User: What is the target, and where does the binder sit?

Expert: It is a glycosyl hydrolase from Brachionus, possibly a single domain of it. The site consists mostly of beta strands and adjoining loops. All structures and outcomes here come from computation, with nothing measured experimentally.

User: The starting binder is an 82-residue minibinder, and these are the sequences.

Target: MKLFFIYLIVVISLKLSNSCEPPDCDRLDCGTCGNACCSLEFLLQPDPNTLNIMISSLLHNGGPDDHYKFVTSSDLRPYNISCNFILQGIHTTLVKKYNDTLNFAIFPETSQKYFQSRMRAFSISQIGGAYCDEGQNYKNLIYLIKNLNVEYIENHVAGCEPTPRR

Starting binder: MLKFKEHPLGQENGLKSAIYEFGDFVYFLAQLPPDEGADPDDPDNIRWALVRIDRETDEVEMEVLTNEEAEAFVARLKAEAQ

Computed backbone of the complex, before any changes:
């Protein structure tokens, strides 16, 4: 039974990766087309609560290009899970005025003492049928994080094409 | 025995959100602002962010859902919890 499910999952994944066509490219999985989304993982020096406040403040103030918007921040510490905060925002593209959805899941980082937060960050375009974003979803994330002016390490998870060098 | 918990988080800027605990997962479902110029009362313009956190592995996945998909998702969780 497990072997059959594993085989089926592999076959489905191979077909999805080989069959990205409009409108299939407005699907929200970062893995199928890669062009409409970006998922990164960051290690960041501030603790989760401080990081949540810093990102929320930056979103409330329009971000580095005045095209960011705060949607919500939820404190998850009362709910017996390791994720401390979920943040959501929007980036509106400069030319066509379309929204990209931003999501941040902030965890305490306990494997070492210097970087106190681990964060999964997502930027996903809401434009139906578009699968070439010229790296906009990556820019949405990295411009925001750079403007926190904190030390961080960036790790690629999915999407984000075109990828800057490396 | 599957446990289902719903935690409405209220409305920020008129946008609803909730947390759903179900099995090994915690889901965060939040309404998104409509695109600039879109009719906010048209259900076809309503979008939701769904964040799934695996409480055992800390794996995180995210989707953007239509209003119909979000309603179906919540209905499915409630049905499976019985």

Briefly, what does leucine in place of the binder's Val64 do to binding?

Expert: It is predicted to improve it. On the binder's fifth strand, valine touches only the target's Thr101. Leucine also reaches Ile124 and Gln126, so its extra length probably covers more surface. This design becomes the baseline.

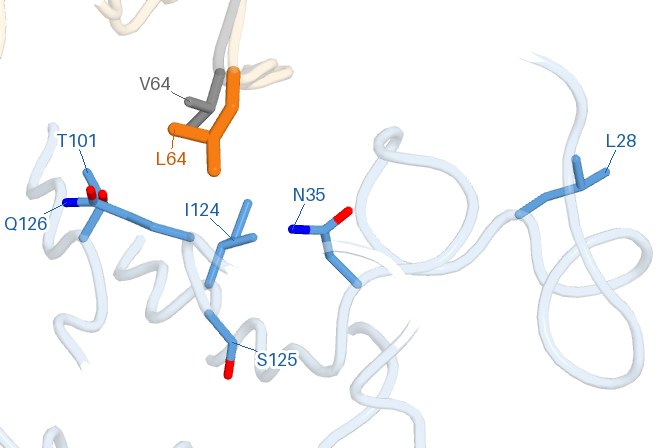
Leucine in place of Val64 near the target's Thr101, Ile124 and Gln126, with the old side chain gray, the new one orange and target residues blue. In every panel, a dashed line is a polar contact in that particular model; some don't hold up in repeat predictions, and the text doesn't count them.

User: Would glycine in place of Leu9, with threonine in place of Leu64, strengthen the grip?

Expert: No, the predicted grip weakens. First-strand Leu9 grazes the target's Ser74 and Tyr79, while glycine makes no lasting contact. Thr64 only brushes the target's Thr101 and Ile124, and the binder's Met62 loses both. Either replacement could be responsible, and neither is kept.

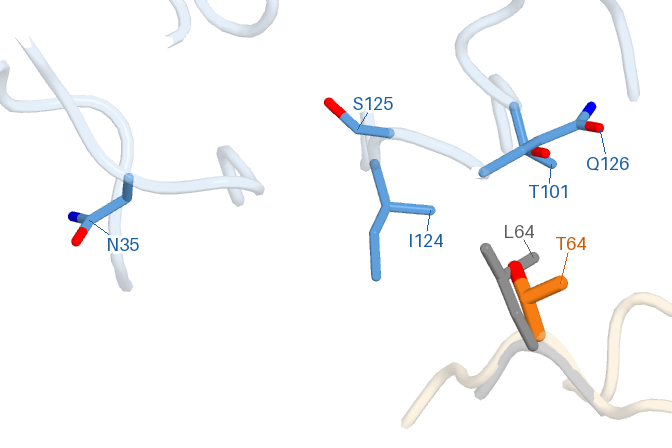
Threonine in place of Leu64, with the target's Thr101, Ile124 and Gln126.

User: What is expected from valine in place of Ala49 and aspartate in place of Glu63?

Expert: Binding is likely comparable to the baseline, which stays. On the fourth strand, Val49 rests against the target's Asn103, which alanine only skims. The shorter Asp63 gives up the target's Gly31 and just brushes Phe122. The binder shifts, and gains and losses may cancel.

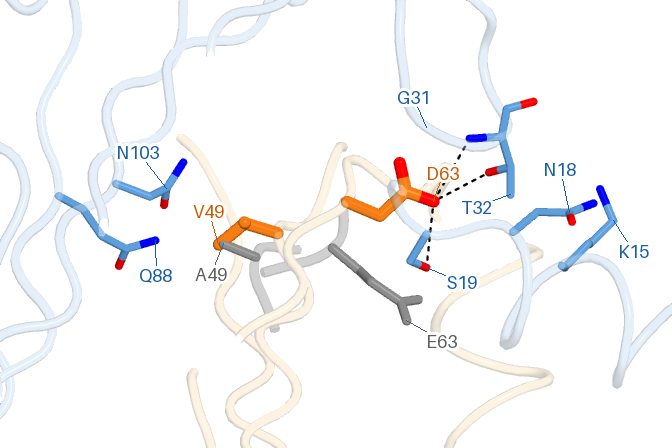
Valine in place of Ala49 and aspartate in place of Glu63, with the target's Gly31, Gln88 and Asn103.

User: Would you keep or drop glycine in place of Gln11?

Expert: Drop it, as predicted binding suffers. Neither residue touches the target consistently, but the binder moves and loses packing on the target's Ile81, Phe122 and Thr101. Glycine's flexibility may unsettle the first strand.

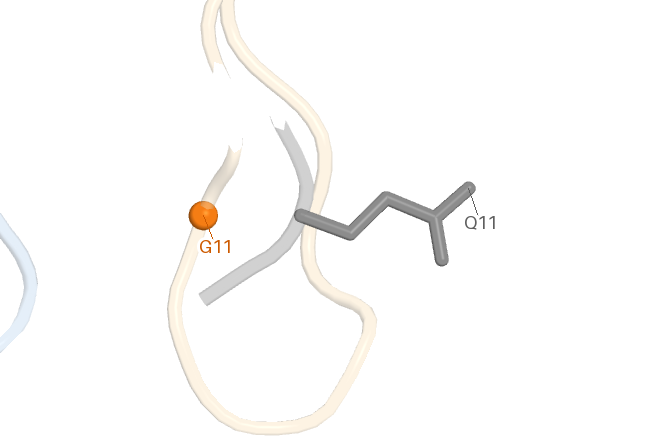
Glycine in place of Gln11, with the old binder laid onto the new pose and no target residue close enough to draw.

User: How does glutamate in place of Gly10 affect binding?

Expert: Modelled binding improves, making this the baseline. Neither residue has a stable target contact, but the binder's Gln11 now meets the target's Thr72, and its Glu21 meets Tyr79. Replacing glycine may steady the first strand and position other side chains.

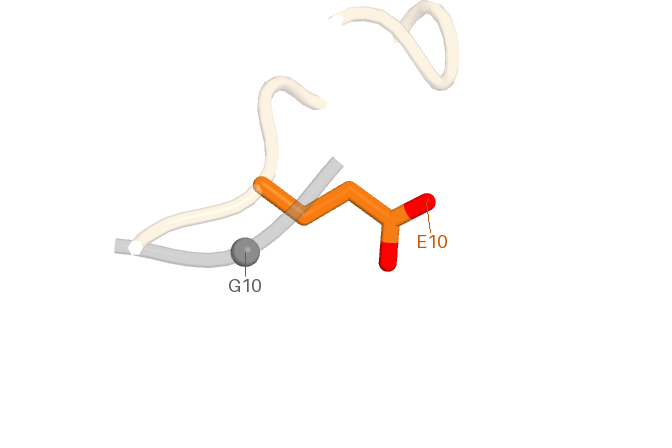
Glutamate in place of Gly10, with no target residue close enough to draw.

User: Would histidine in place of Arg55 tighten the hold?

Expert: No, predicted binding stays roughly level, so the baseline stands. This loop arginine hydrogen-bonds to the backbone of the target's Asn80, and histidine loses that bond. As the binder shifts, its Gln11 gains hydrogen bonds to the target's Thr72 and Ser74, perhaps compensating.

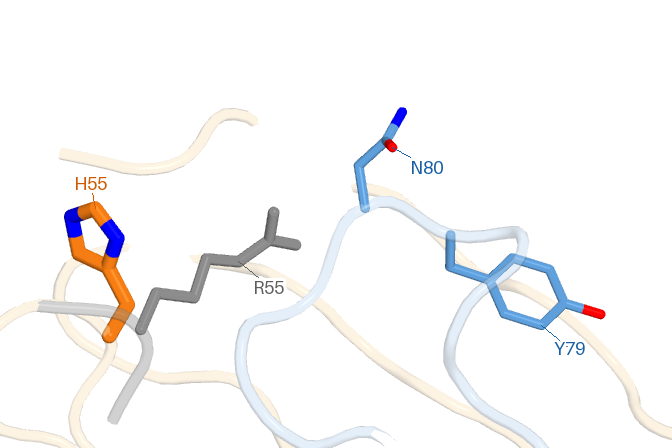
Histidine in place of Arg55, with the target's Tyr79 and Asn80.

User: What is the expected outcome of tryptophan in place of Ile19?

Expert: Binding is likely far weaker, so it is dropped. From the second strand, isoleucine lies against the target's Leu76 and Tyr79. Tryptophan trades Leu76 for Ile81, while the binder's His7 and Glu21 lose Tyr79 and its Ile53 loses Ile81. The large ring seems to crowd out its neighbours.

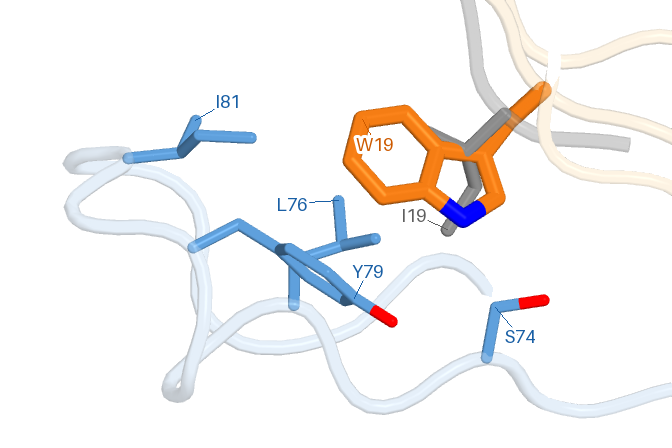
Tryptophan in place of Ile19, with the target's Leu76, Tyr79 and Ile81.

User: Would you keep phenylalanine in place of Pro33 together with leucine in place of Asp58?

Expert: Drop them, since predicted binding falls sharply. In its loop, Phe33 retains proline's contacts with the target's Val71 and Ile90 and adds a backbone hydrogen bond to Gln126. Fifth-strand Leu58 still touches the target's Phe107, but cannot form aspartate's hydrogen bond to Ser82 or salt bridge with Arg118. That loss is a plausible cause, though this pair cannot isolate it.

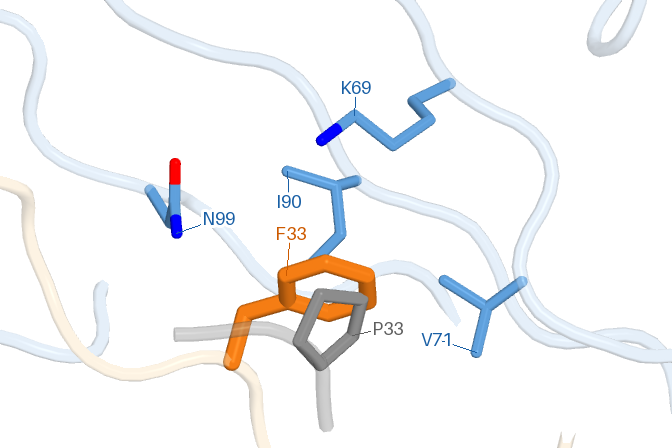
Phenylalanine in place of Pro33, with the target's Val71, Ile90 and Asn99.

User: What do aspartate in place of Glu36 and tyrosine in place of Val60 do to binding?

Expert: They impair it greatly in the prediction and are discarded. Asp36, in a loop, loses a faint contact with the target's Lys97. Val60 nestles among the target's Ala105, Phe107, Arg120 and Phe122, with a backbone hydrogen bond to Arg120. Tyrosine gains a hydrogen bond to Asn103 but loses Phe107 and the backbone bond, and the binder shifts. Its bulk is the likelier culprit, though it is not tested alone.

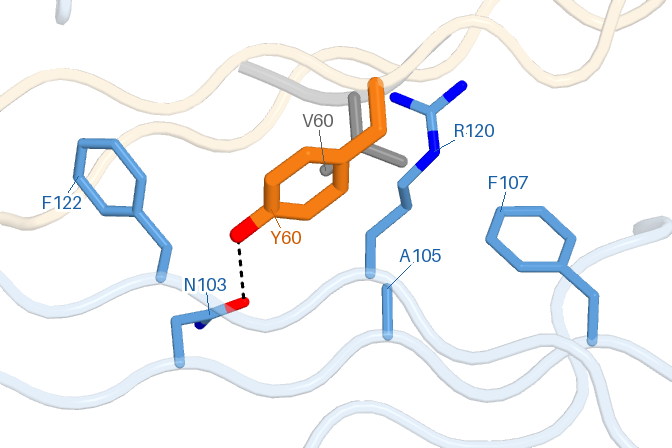
Tyrosine in place of Val60, with the target's Asn103, Ala105, Phe107, Arg120 and Phe122.

User: Would histidine in place of Asp58 strengthen the grip?

Expert: No, the predicted grip is much weaker, and aspartate stays. Histidine touches the target's Ser82 and Phe107, but the hydrogen bond and the Arg118 salt bridge vanish, and the binder moves. Like leucine, it lacks a negative charge, which suggests that this spot needs one.

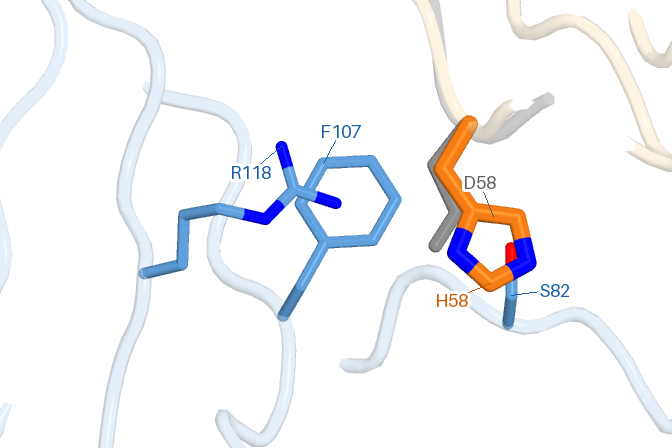
Histidine in place of Asp58, with the target's Ser82, Phe107 and Arg118.

User: What is expected from threonine in place of Leu64 on its own?

Expert: Binding is likely impaired relative to the baseline, so leucine remains. Threonine hydrogen-bonds to the target's Thr101 and touches Gln126 but loses Ile124. Valine misses Ile124 too, so nonpolar reach appears to be worth more than the new bond.

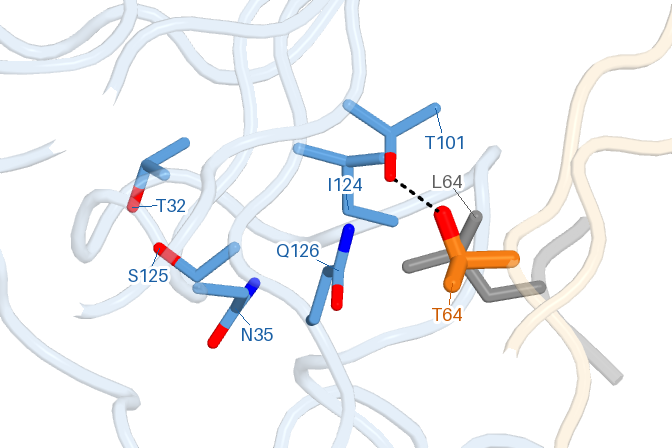
Threonine in place of Leu64, with the target's Thr101, Ile124 and Gln126.

User: Would you keep or drop serine in place of Gln11?

Expert: Drop it, because computed binding declines. Glutamine lies against the target's Thr72, and serine seems too short to do so. However, glycine also scores as a loss when glutamine lacks that contact, so the longer side chain may support the binder's own structure as well.

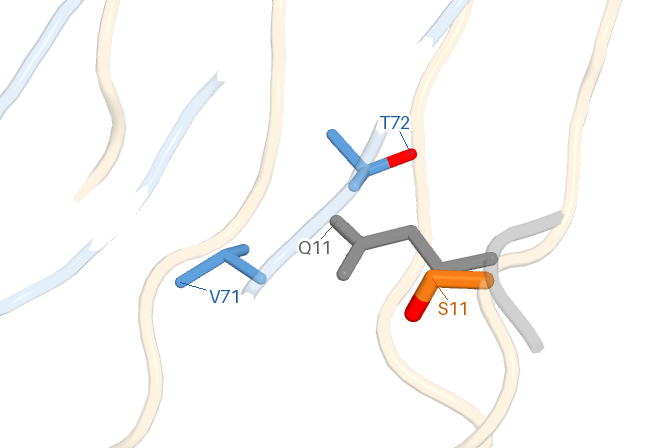
Serine in place of Gln11, with the target's Val71 and Thr72.

User: How do arginine in place of His7 and methionine in place of Glu36 affect binding?

Expert: They have little predicted effect and are not carried forward. First-strand Arg7 lies against the target's Tyr79 as histidine does, and Met36 finds no regular partner. The binder shifts, gaining contacts with the target's Val71 and Gln126 while its Phe28 loses Thr72 and Gln88, apparently an even trade.

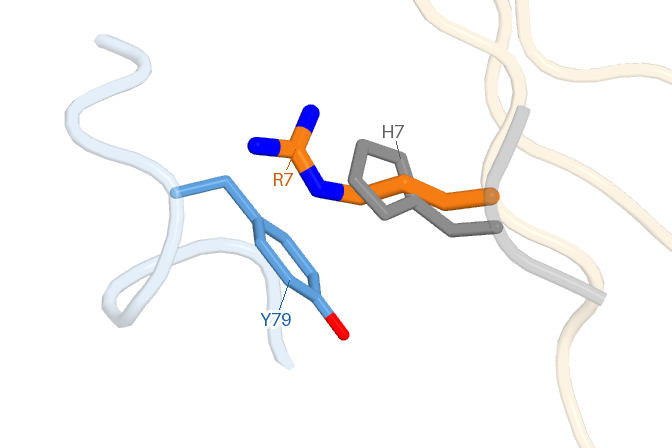
Arginine in place of His7, with the target's Tyr79.

User: Would asparagine in place of Val51, with phenylalanine in place of Met62, strengthen the grip?

Expert: Yes, predicted binding strengthens, and this design becomes the baseline. On the fourth strand, valine merely touches the target's Asn103, whereas asparagine hydrogen-bonds to it and contacts Ile86. Phe62 gives up the target's Thr101 but keeps Asn103, Phe122 and Ile124. A matched amide and a rigid aromatic ring both suit these partners, and the credit cannot be divided.

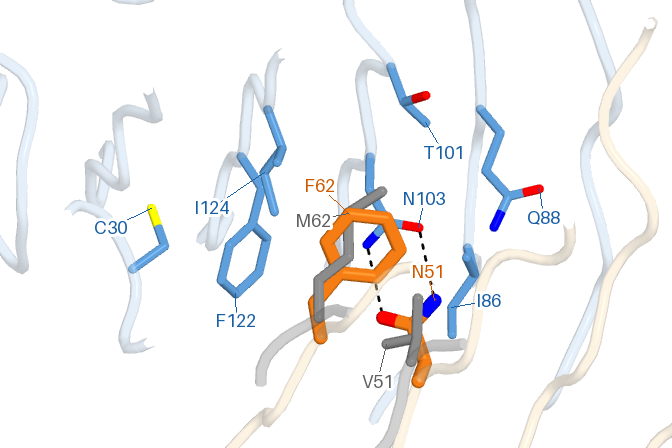
Asparagine in place of Val51 and phenylalanine in place of Met62, with the target's Ile86, Asn103, Phe122 and Ile124.

User: What is the expected outcome of tryptophan in place of Asn51?

Expert: Binding is likely much worse, so asparagine stays. Tryptophan touches the target's Ile86, Asn103, Phe104, Ala105 and Phe122 but forfeits the hydrogen bond. The binder's Val60 also loses Ala105, and its Leu64 loses Thr101. Despite its wider contact, the ring probably wedges the surfaces apart.

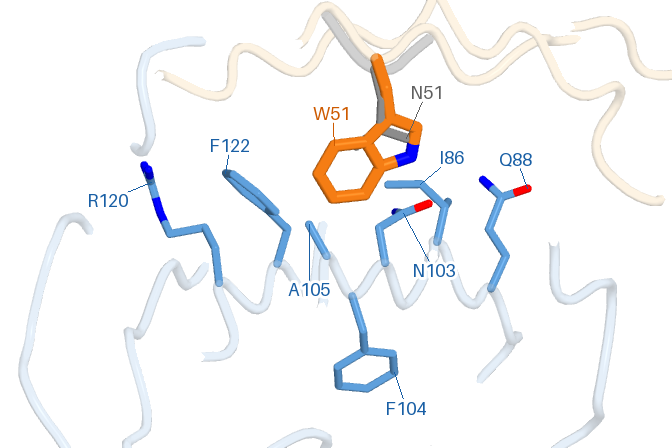
Tryptophan in place of Asn51, with the target's Ile86, Asn103, Ala105 and Phe122.

User: Would you keep or drop lysine in place of Glu36?

Expert: Either way, predicted binding hardly moves, and the baseline keeps glutamate. Neither residue holds a contact with the target, which probably explains why reversing the charge matters so little.

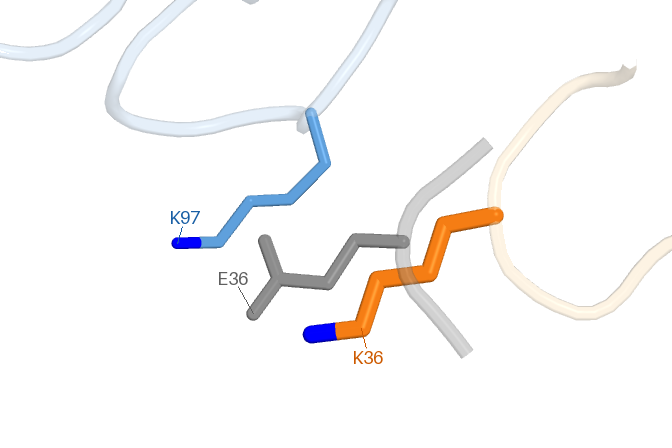
Lysine in place of Glu36, with the target's Lys97.

User: Which design is best overall?

Expert: The one carrying Glu10, Asn51, Phe62 and Leu64. It is predicted to bind far better than the start, and its interface is modelled with confidence.

Final binder: MLKFKEHPLEQENGLKSAIYEFGDFVYFLAQLPPDEGADPDDPDNIRWALNRIDRETDEVEFELLTNEEAEAFVARLKAEAQ

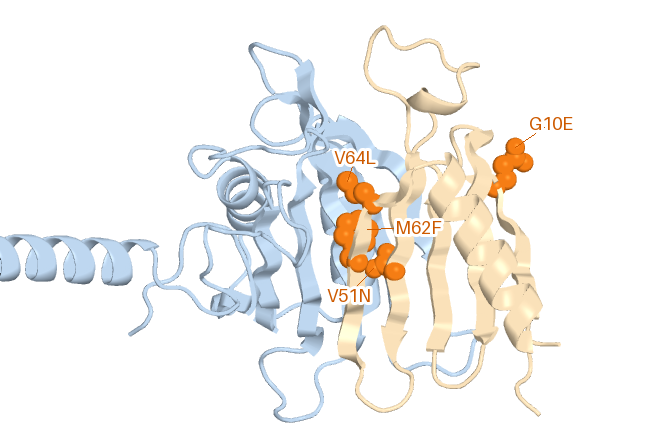
The whole final complex, with the target pale blue, the binder pale orange and side chains that differ from the start as orange spheres.

User: What does this target want from a binder?

Expert: The predictions favor a fifth strand that combines charge with well-sized nonpolar groups: Asp58 for the target's Arg118 and Ser82, compact Val60 by Phe107 and Phe122, and Leu64 reaching Ile124. They also favor Phe62 paired with Asn51, both meeting the target's Asn103.

Elsewhere, the binder's Ile19 suits the target's Leu76 and Tyr79, and the first strand does better with glutamate than glycine at 10 and with glutamine at 11. The binder's Val26, Phe28 and Ile53 add nonpolar packing, though none is varied. Positions 7, 36 and 55 appear tolerant.

The predictions argue against tryptophan at 19 or 51, losing the negative charge at 58, short side chains at 11 or 64 and, less certainly, a bulky ring at 60.